Biochemist: The target is bacterial aminoglycoside N(6')-acetyltransferase type 1.

Its sequence is: MQIKELTSENVEALAHLFVELWPECTFETEFEYCKQILSKEDQTAFLIKQKDEYIAFAYLSLRNDFVEGATSYPIAYLEGIYVKESYRNTGLASKLIQRAEQWAKESGSSQLASDVEIDNEQSIQFHKKSGFLEENRIVCFIKDLKSG

The starting minibinder is: GLLNLNFPEPNFGKPITKEEWELHLERLELLAEKLEEAQEDYEYYYALYKEKKAANDPDAGEAFFNLRWAGKDVKRYSRSFEYQQSVVQKMAAQ

Here is the predicted structure of the unmutated complex.
């Protein structure tokens, strides 16, 4: 098991993992997006490689706009985290968080922030176990307009 | 879209300078612009995605990508705008 930072050599693998996390998207769209991450100094990703397969990632950014609970800026933000289902509950997500914390410190942030959809109880519990404090909950609404 | 950007000026000097007030108001205006842009994108891509998915259009995936990021931006800039609005409100009450 190896943790690798995003480079031109593994950006394609990251895009494949993005499509697994968001299957409504196409690979081509995610690949172009992941290549953009490579070009930005305020973003990165870490991947876990097991044998010859990339099986997990954490996607990170630095933010300067308001973040719940932030005491200083820029603040490191966990934009996404994913572990393939067959490798879950083996401590891989925790290892990614530890690497993200190191990157946050290297980037000048004293905090690591994240968000989770309110109905994703599994991810909420993971964040709490990983040392994150719940700062706020957001309820989103949508109204479908009736036809005729 | 009912973003309140109208606040009375505070009593300048202590603890707030006019320069500090103008910087915070400028930030509020920028966040309002970012939020409004994200809301417009969300509404556009929401409709586009629904149309393309119903038609089994192969471009539905690209529409969904844009919808996803617009939705994240709406959440992000809504929180940032609300916070900055509260800062400006507190300053105006001094």

The structures and the effect of every substitution come from computed predictions, not measurements.

What happens with Phe64Asp, in the binder's second helix?

Structural biologist: It is predicted to be deleterious. Phe64 rests against the target's Glu24 and Cys25, whereas the aspartate mutant cannot be placed reliably on the target. Losing a hydrophobic surface and bringing a negative charge near Glu24 probably both contribute. Phenylalanine stays.

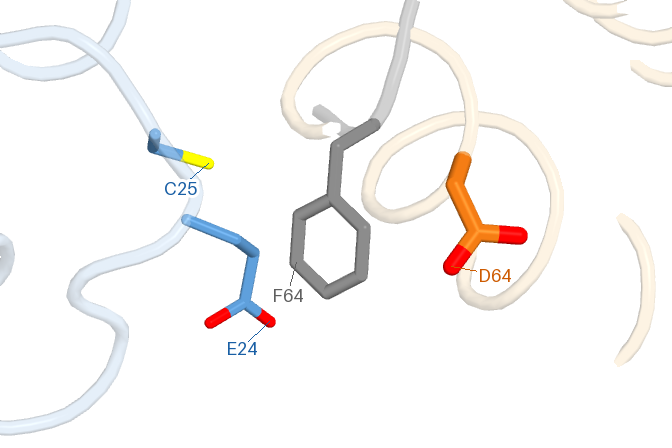
Phe64Asp is shown with the old side chain in gray, the new one in orange, and target residues Glu24 and Cys25 in blue. Each close-up shows one of several predicted models, with close polar atoms joined by dashes; the text counts only contacts that most of the models share.

Biochemist: What about Arg68Lys, a turn further along?

Structural biologist: That is predicted to be neutral. Like arginine, lysine lies against the target's Trp22 and forms a salt bridge with its Glu30. Either long side chain with a positive tip seems to serve. With no gain, Arg68 remains.

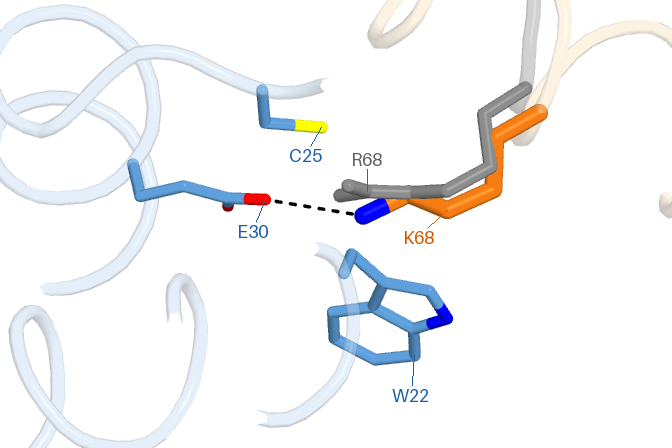
Arg68Lys is shown with target residues Trp22, Cys25 and Glu30.

Biochemist: And Arg79Trp, in the same helix?

Structural biologist: It is predicted to be harmless, but no improvement. Both side chains contact the target's Phe66 and Ile138. Tryptophan removes a positive charge from beside the target's Arg63, yet any relief of repulsion brings no net benefit, so arginine is kept.

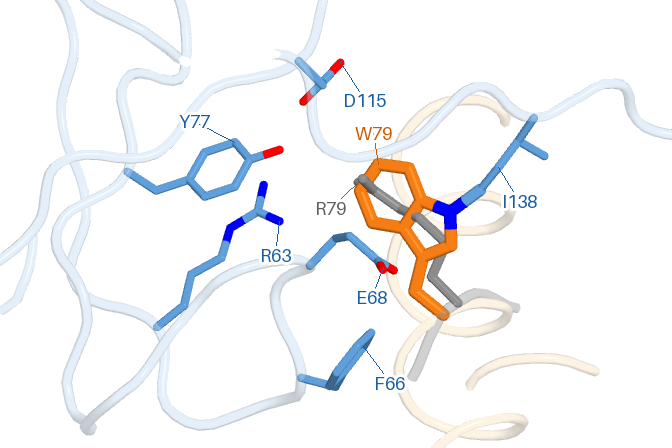
Arg79Trp appears among target residues including Arg63, Phe66 and Ile138.

Biochemist: How does Tyr83Trp fare?

Structural biologist: This mutant is also predicted to be neutral and is set aside. Late in the second helix, either ring leans on the target's Phe66, and the larger one apparently adds little.

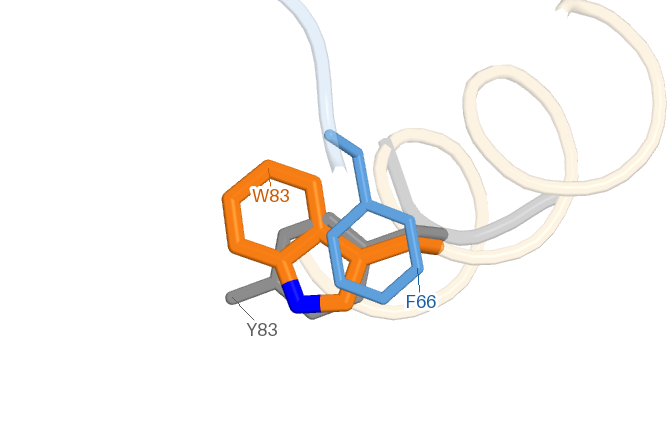
Tyr83Trp is drawn beside the target's Phe66.

Biochemist: What does Phe65Thr do?

Structural biologist: It is predicted to stabilize the complex greatly. Threonine keeps phenylalanine's contacts with the target's Cys25, Thr29, Glu30 and Tyr33, where a loop meets a helix, and adds a hydrogen bond to the backbone of Thr26. Nearby, the binder's Asn66 gains a hydrogen bond to Tyr33, while its Trp69 gains one to Glu30 and reaches the target's Phe18. Binder Arg76 loses its packing against target Asp65. A smaller, polar side chain plausibly lets this end of the helix seat better. This mutant becomes the best design so far.

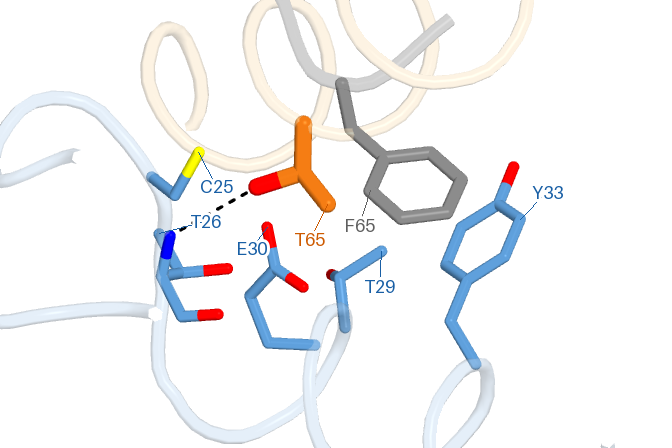
Phe65Thr is shown with target residues Cys25, Thr26, Thr29, Glu30 and Tyr33.

Biochemist: And Thr65Glu at that same position?

Structural biologist: That is expected to hurt badly. Threonine's packing and hydrogen bond give way to a complex with no dependable arrangement. Glutamate is longer and would bring negative charge close to the target's Glu30, which may be why. Thr65 is retained.

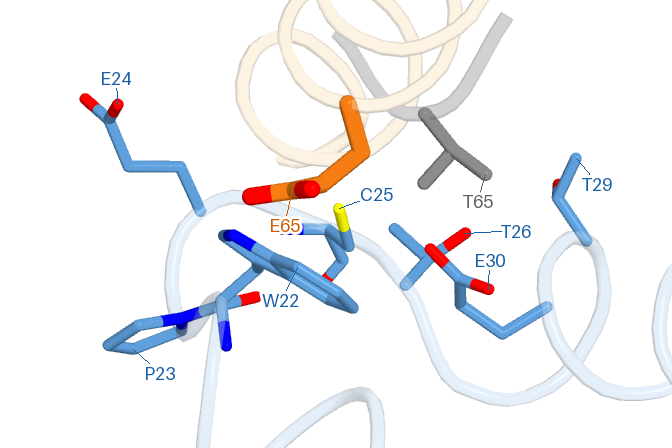
Thr65Glu is laid onto the earlier design's pose, near target residues including Cys25, Thr26, Thr29 and Glu30.

Biochemist: What comes of Arg76Ile, midway along the second helix?

Structural biologist: It is predicted to be strongly deleterious. Arg76 lies against the target's Arg63, despite their like charges, and forms a salt bridge with its Asp65. Isoleucine touches both but cannot pair with a charge. Hydrogen bonds also disappear between binder Ser80 and Asp65, and between binder Lys72 and the backbone of target Glu79, although binder Thr65 gains one to target Glu30. The polar network seems worth more than the repulsion costs, and Arg76 stays.

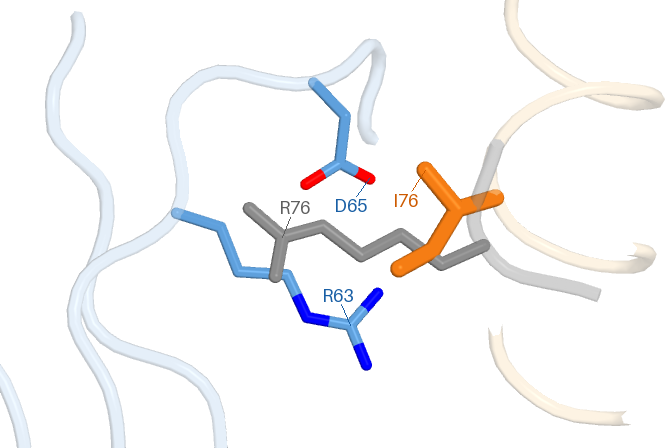
Arg76Ile appears with target residues Arg63 and Asp65.

Biochemist: How about Glu62Met, near the start of that helix?

Structural biologist: This one is predicted to destabilize the complex severely, and is dropped. Glu62 sits against the target's Thr29, but with methionine the binder's placement becomes uncertain. That contact alone does not explain so large an effect.

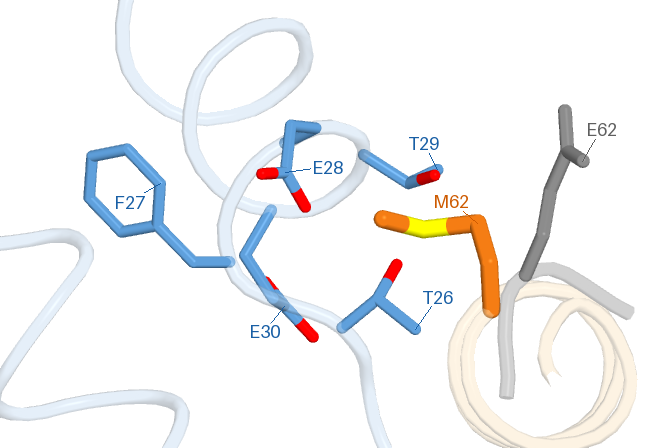
Glu62Met is overlaid on the earlier design's pose, with target residues Thr26 through Glu30.

Biochemist: And Glu62Lys?

Structural biologist: Reversing the charge is predicted to be neutral. Lysine keeps the contact with target Thr29, and elsewhere binder Arg79 gains a salt bridge to target Glu68. Taken with methionine, this suggests the position prefers a charged, water-loving side chain of either sign. Glu62 carries on.

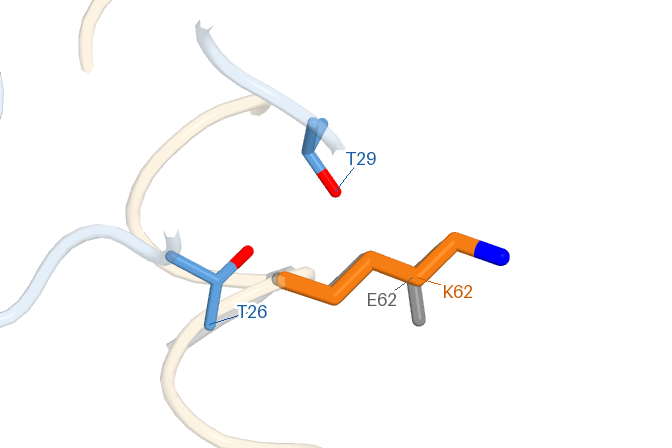
Glu62Lys is drawn with target residues Thr26 and Thr29.

Biochemist: What is the prediction for Phe64Met?

Structural biologist: It is expected to help. Methionine covers the target's Glu24 and Cys25, as phenylalanine does. In addition, the backbones of binder Gly61 and Glu62 now hydrogen-bond to target Thr26, and binder Thr65 to target Glu30. A flexible hydrophobic chain may let the helix settle while supplying packing that aspartate cannot. Met64 joins Thr65 in the best design so far.

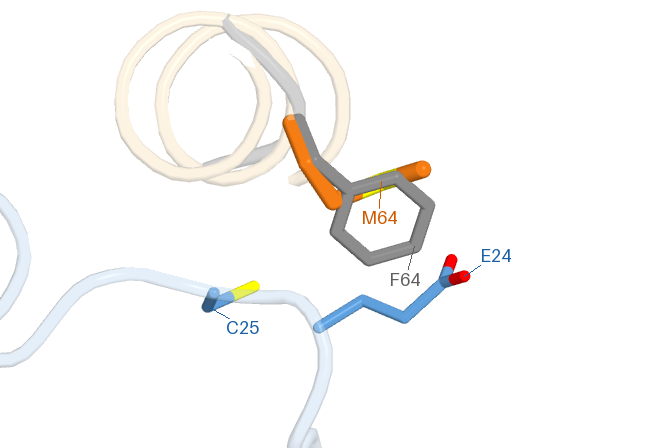
Phe64Met is shown beside target residues Glu24 and Cys25.

Biochemist: What about Tyr46Trp, in the first helix?

Structural biologist: The substitution is predicted to be neutral. Tyr46 touches the target's Ile142 in the starting design, but in the present background neither ring makes a consistent contact. A hydrogen bond appears between binder Arg27 and the backbone of target Asn64, without evident benefit. Tyrosine stays.

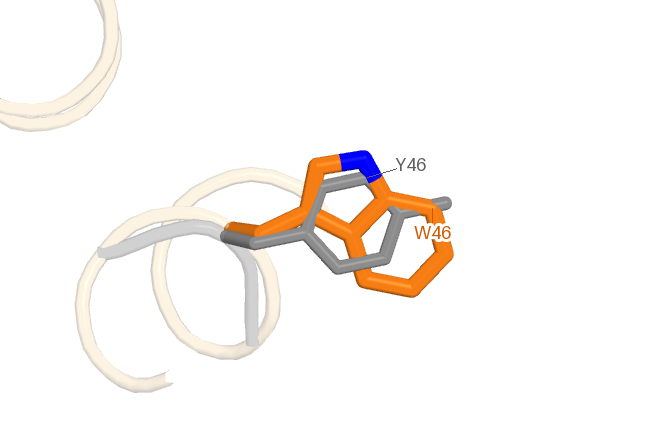
Tyr46Trp is shown with no target residue close enough to draw.

Biochemist: And Gln84Glu, late in the second helix?

Structural biologist: It is predicted to be very harmful. Neither residue holds a contact with the target, yet the binder shifts. Its Tyr49 and Lys53 lose their hydrogen bond and salt bridge to target Glu24, and its Glu62 leaves target Thr29, while its Arg68 picks up target Cys25. The added charge may act indirectly, but the contacts do not show how. Gln84 is kept.

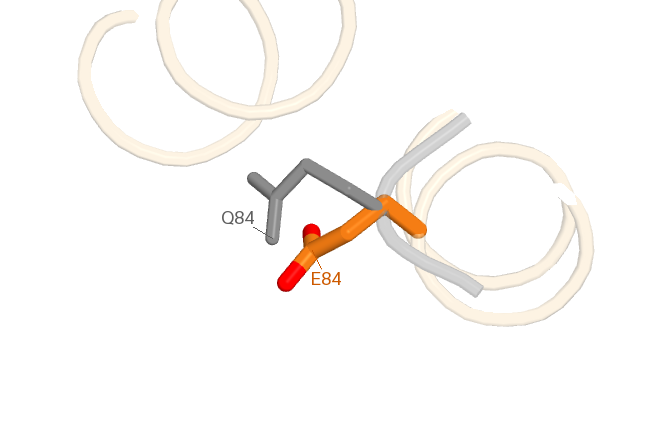
Gln84Glu appears without target residues, none being near enough to draw.

Biochemist: How does Arg68Ile turn out?

Structural biologist: Isoleucine is expected to hurt a great deal, and is not adopted. Where arginine engages the target's Trp22 and Glu30, this mutant has no well-defined position on the target. Since lysine is tolerated, the missing ingredients are probably reach and positive charge.

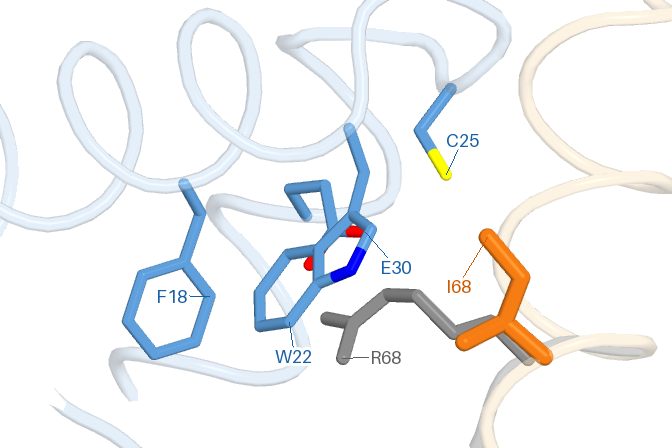
Arg68Ile is laid onto the earlier design's pose, with target residues Phe18, Trp22, Cys25 and Glu30.

Biochemist: And Arg68Pro?

Structural biologist: Proline too is predicted to be highly deleterious, and again no trustworthy arrangement emerges. It cannot replace the salt bridge to target Glu30, and, lacking a backbone amide hydrogen, it may also distort the helix. Arg68 remains.

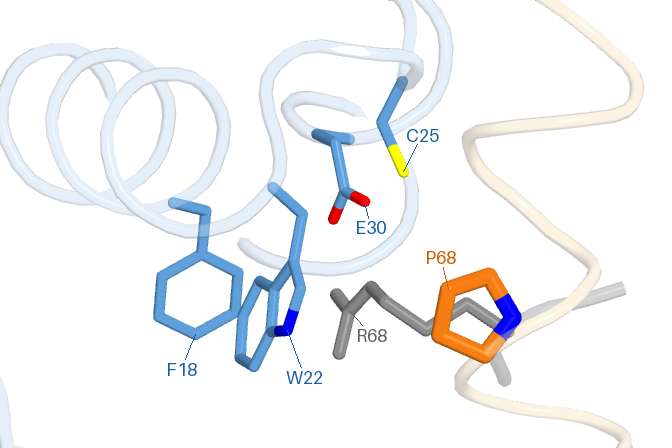
Arg68Pro is overlaid on the earlier design's pose, beside target residues Phe18, Trp22, Cys25 and Glu30.

Biochemist: What happens next door, with Trp69Leu?

Structural biologist: That is predicted to destabilize the complex sharply. Tryptophan spans the target's Phe18, Tyr33, Ile37 and Tyr59 and hydrogen-bonds to its Glu30. Leucine retains only Tyr33, and the binder's Gly61, Glu62 and Thr65 lose their hydrogen bonds to target Thr26. Being hydrophobic seems insufficient here: this largely aromatic pocket appears to need the broad ring, perhaps with its hydrogen-bond donor. Trp69 stays.

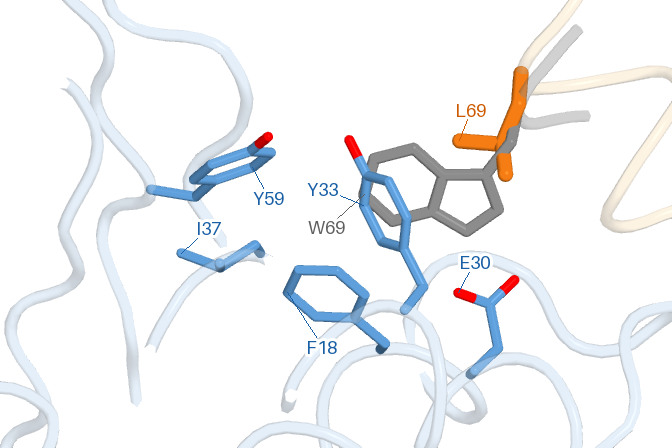
Trp69Leu is shown among target residues Phe18, Glu30, Tyr33, Ile37 and Tyr59.

Biochemist: What about the binder's Tyr77Asn?

Structural biologist: It is predicted to be harmful. From the second helix, tyrosine only grazes the target's Asp65, and asparagine makes no lasting contact. Binder Arg76 gains packing against Asp65 as Ser80 loses it, binder Lys72 approaches the like-charged target Arg63, and binder Gly61 and Glu62 lose their backbone hydrogen bonds to target Thr26. Asparagine is a poor helix former, so the effect may travel through the helix. Tyrosine is retained.

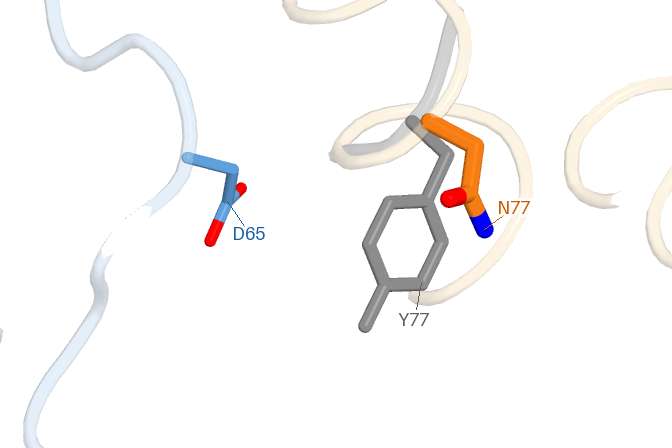
Tyr77Asn is drawn with the target's Asp65.

Biochemist: And Arg27Ala, in the first helix?

Structural biologist: This substitution is predicted to be beneficial and is carried forward. Neither side chain is in steady touch with the target. Binder Asn6 gains a contact with target Tyr73, while hydrogen bonds are lost from binder Gly61 and Glu62 to target Thr26, and from binder Ser80 to the backbone of target Phe66. These mixed changes do not explain the improvement.

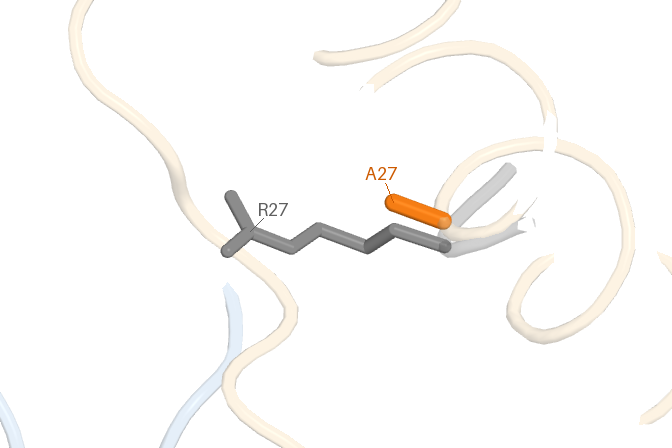
Arg27Ala is shown with no target residue within drawing range.

Biochemist: Which design comes out best overall?

Structural biologist: The one combining Arg27Ala, Phe64Met and Phe65Thr. It is predicted to form a far more favorable complex than the starting design, with a confidently modelled interface.

Its sequence is: GLLNLNFPEPNFGKPITKEEWELHLEALELLAEKLEEAQEDYEYYYALYKEKKAANDPDAGEAMTNLRWAGKDVKRYSRSFEYQQSVVQKMAAQ

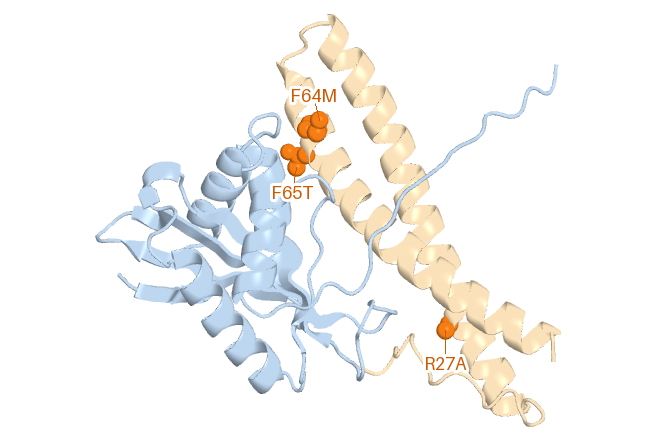
The whole final complex has the target in pale blue, the binder in pale orange, and the side chains that differ from the start as orange spheres.

Biochemist: So what does this target want from a binder?

Structural biologist: The predictions favor an interface carried mainly by the binder's second helix. Near its start, they favor flexible, hydrophobic methionine at 64 against target Glu24 and Cys25, and small, hydrogen-bonding threonine at 65 beside target Thr26 and Glu30. Position 68 suits a long, positive side chain, arginine or lysine, reaching target Trp22 and Glu30, while 69 suits tryptophan in the aromatic pocket. Further along, arginine is favored at 76, paired with target Asp65.

There is more latitude at 62, which accepts glutamate or lysine, and at 46, 79 and 83, which each accept tryptophan without gain. Alanine is preferred to arginine at 27, for unclear reasons. The final model also has binder Leu5 and Asn6 pairing with the backbone of target Asn64, and binder Lys53, Lys72 and Lys75 meeting acidic target residues, though no mutant tests their importance.

The predictions argue against acidic residues at 64, 65 and 84, methionine at 62, isoleucine or proline at 68, leucine at 69, isoleucine at 76 and asparagine at 77. Overall, they favor keeping the tryptophan anchor and the salt bridges at 68 and 76, with slimmer side chains than phenylalanine at 64 and 65.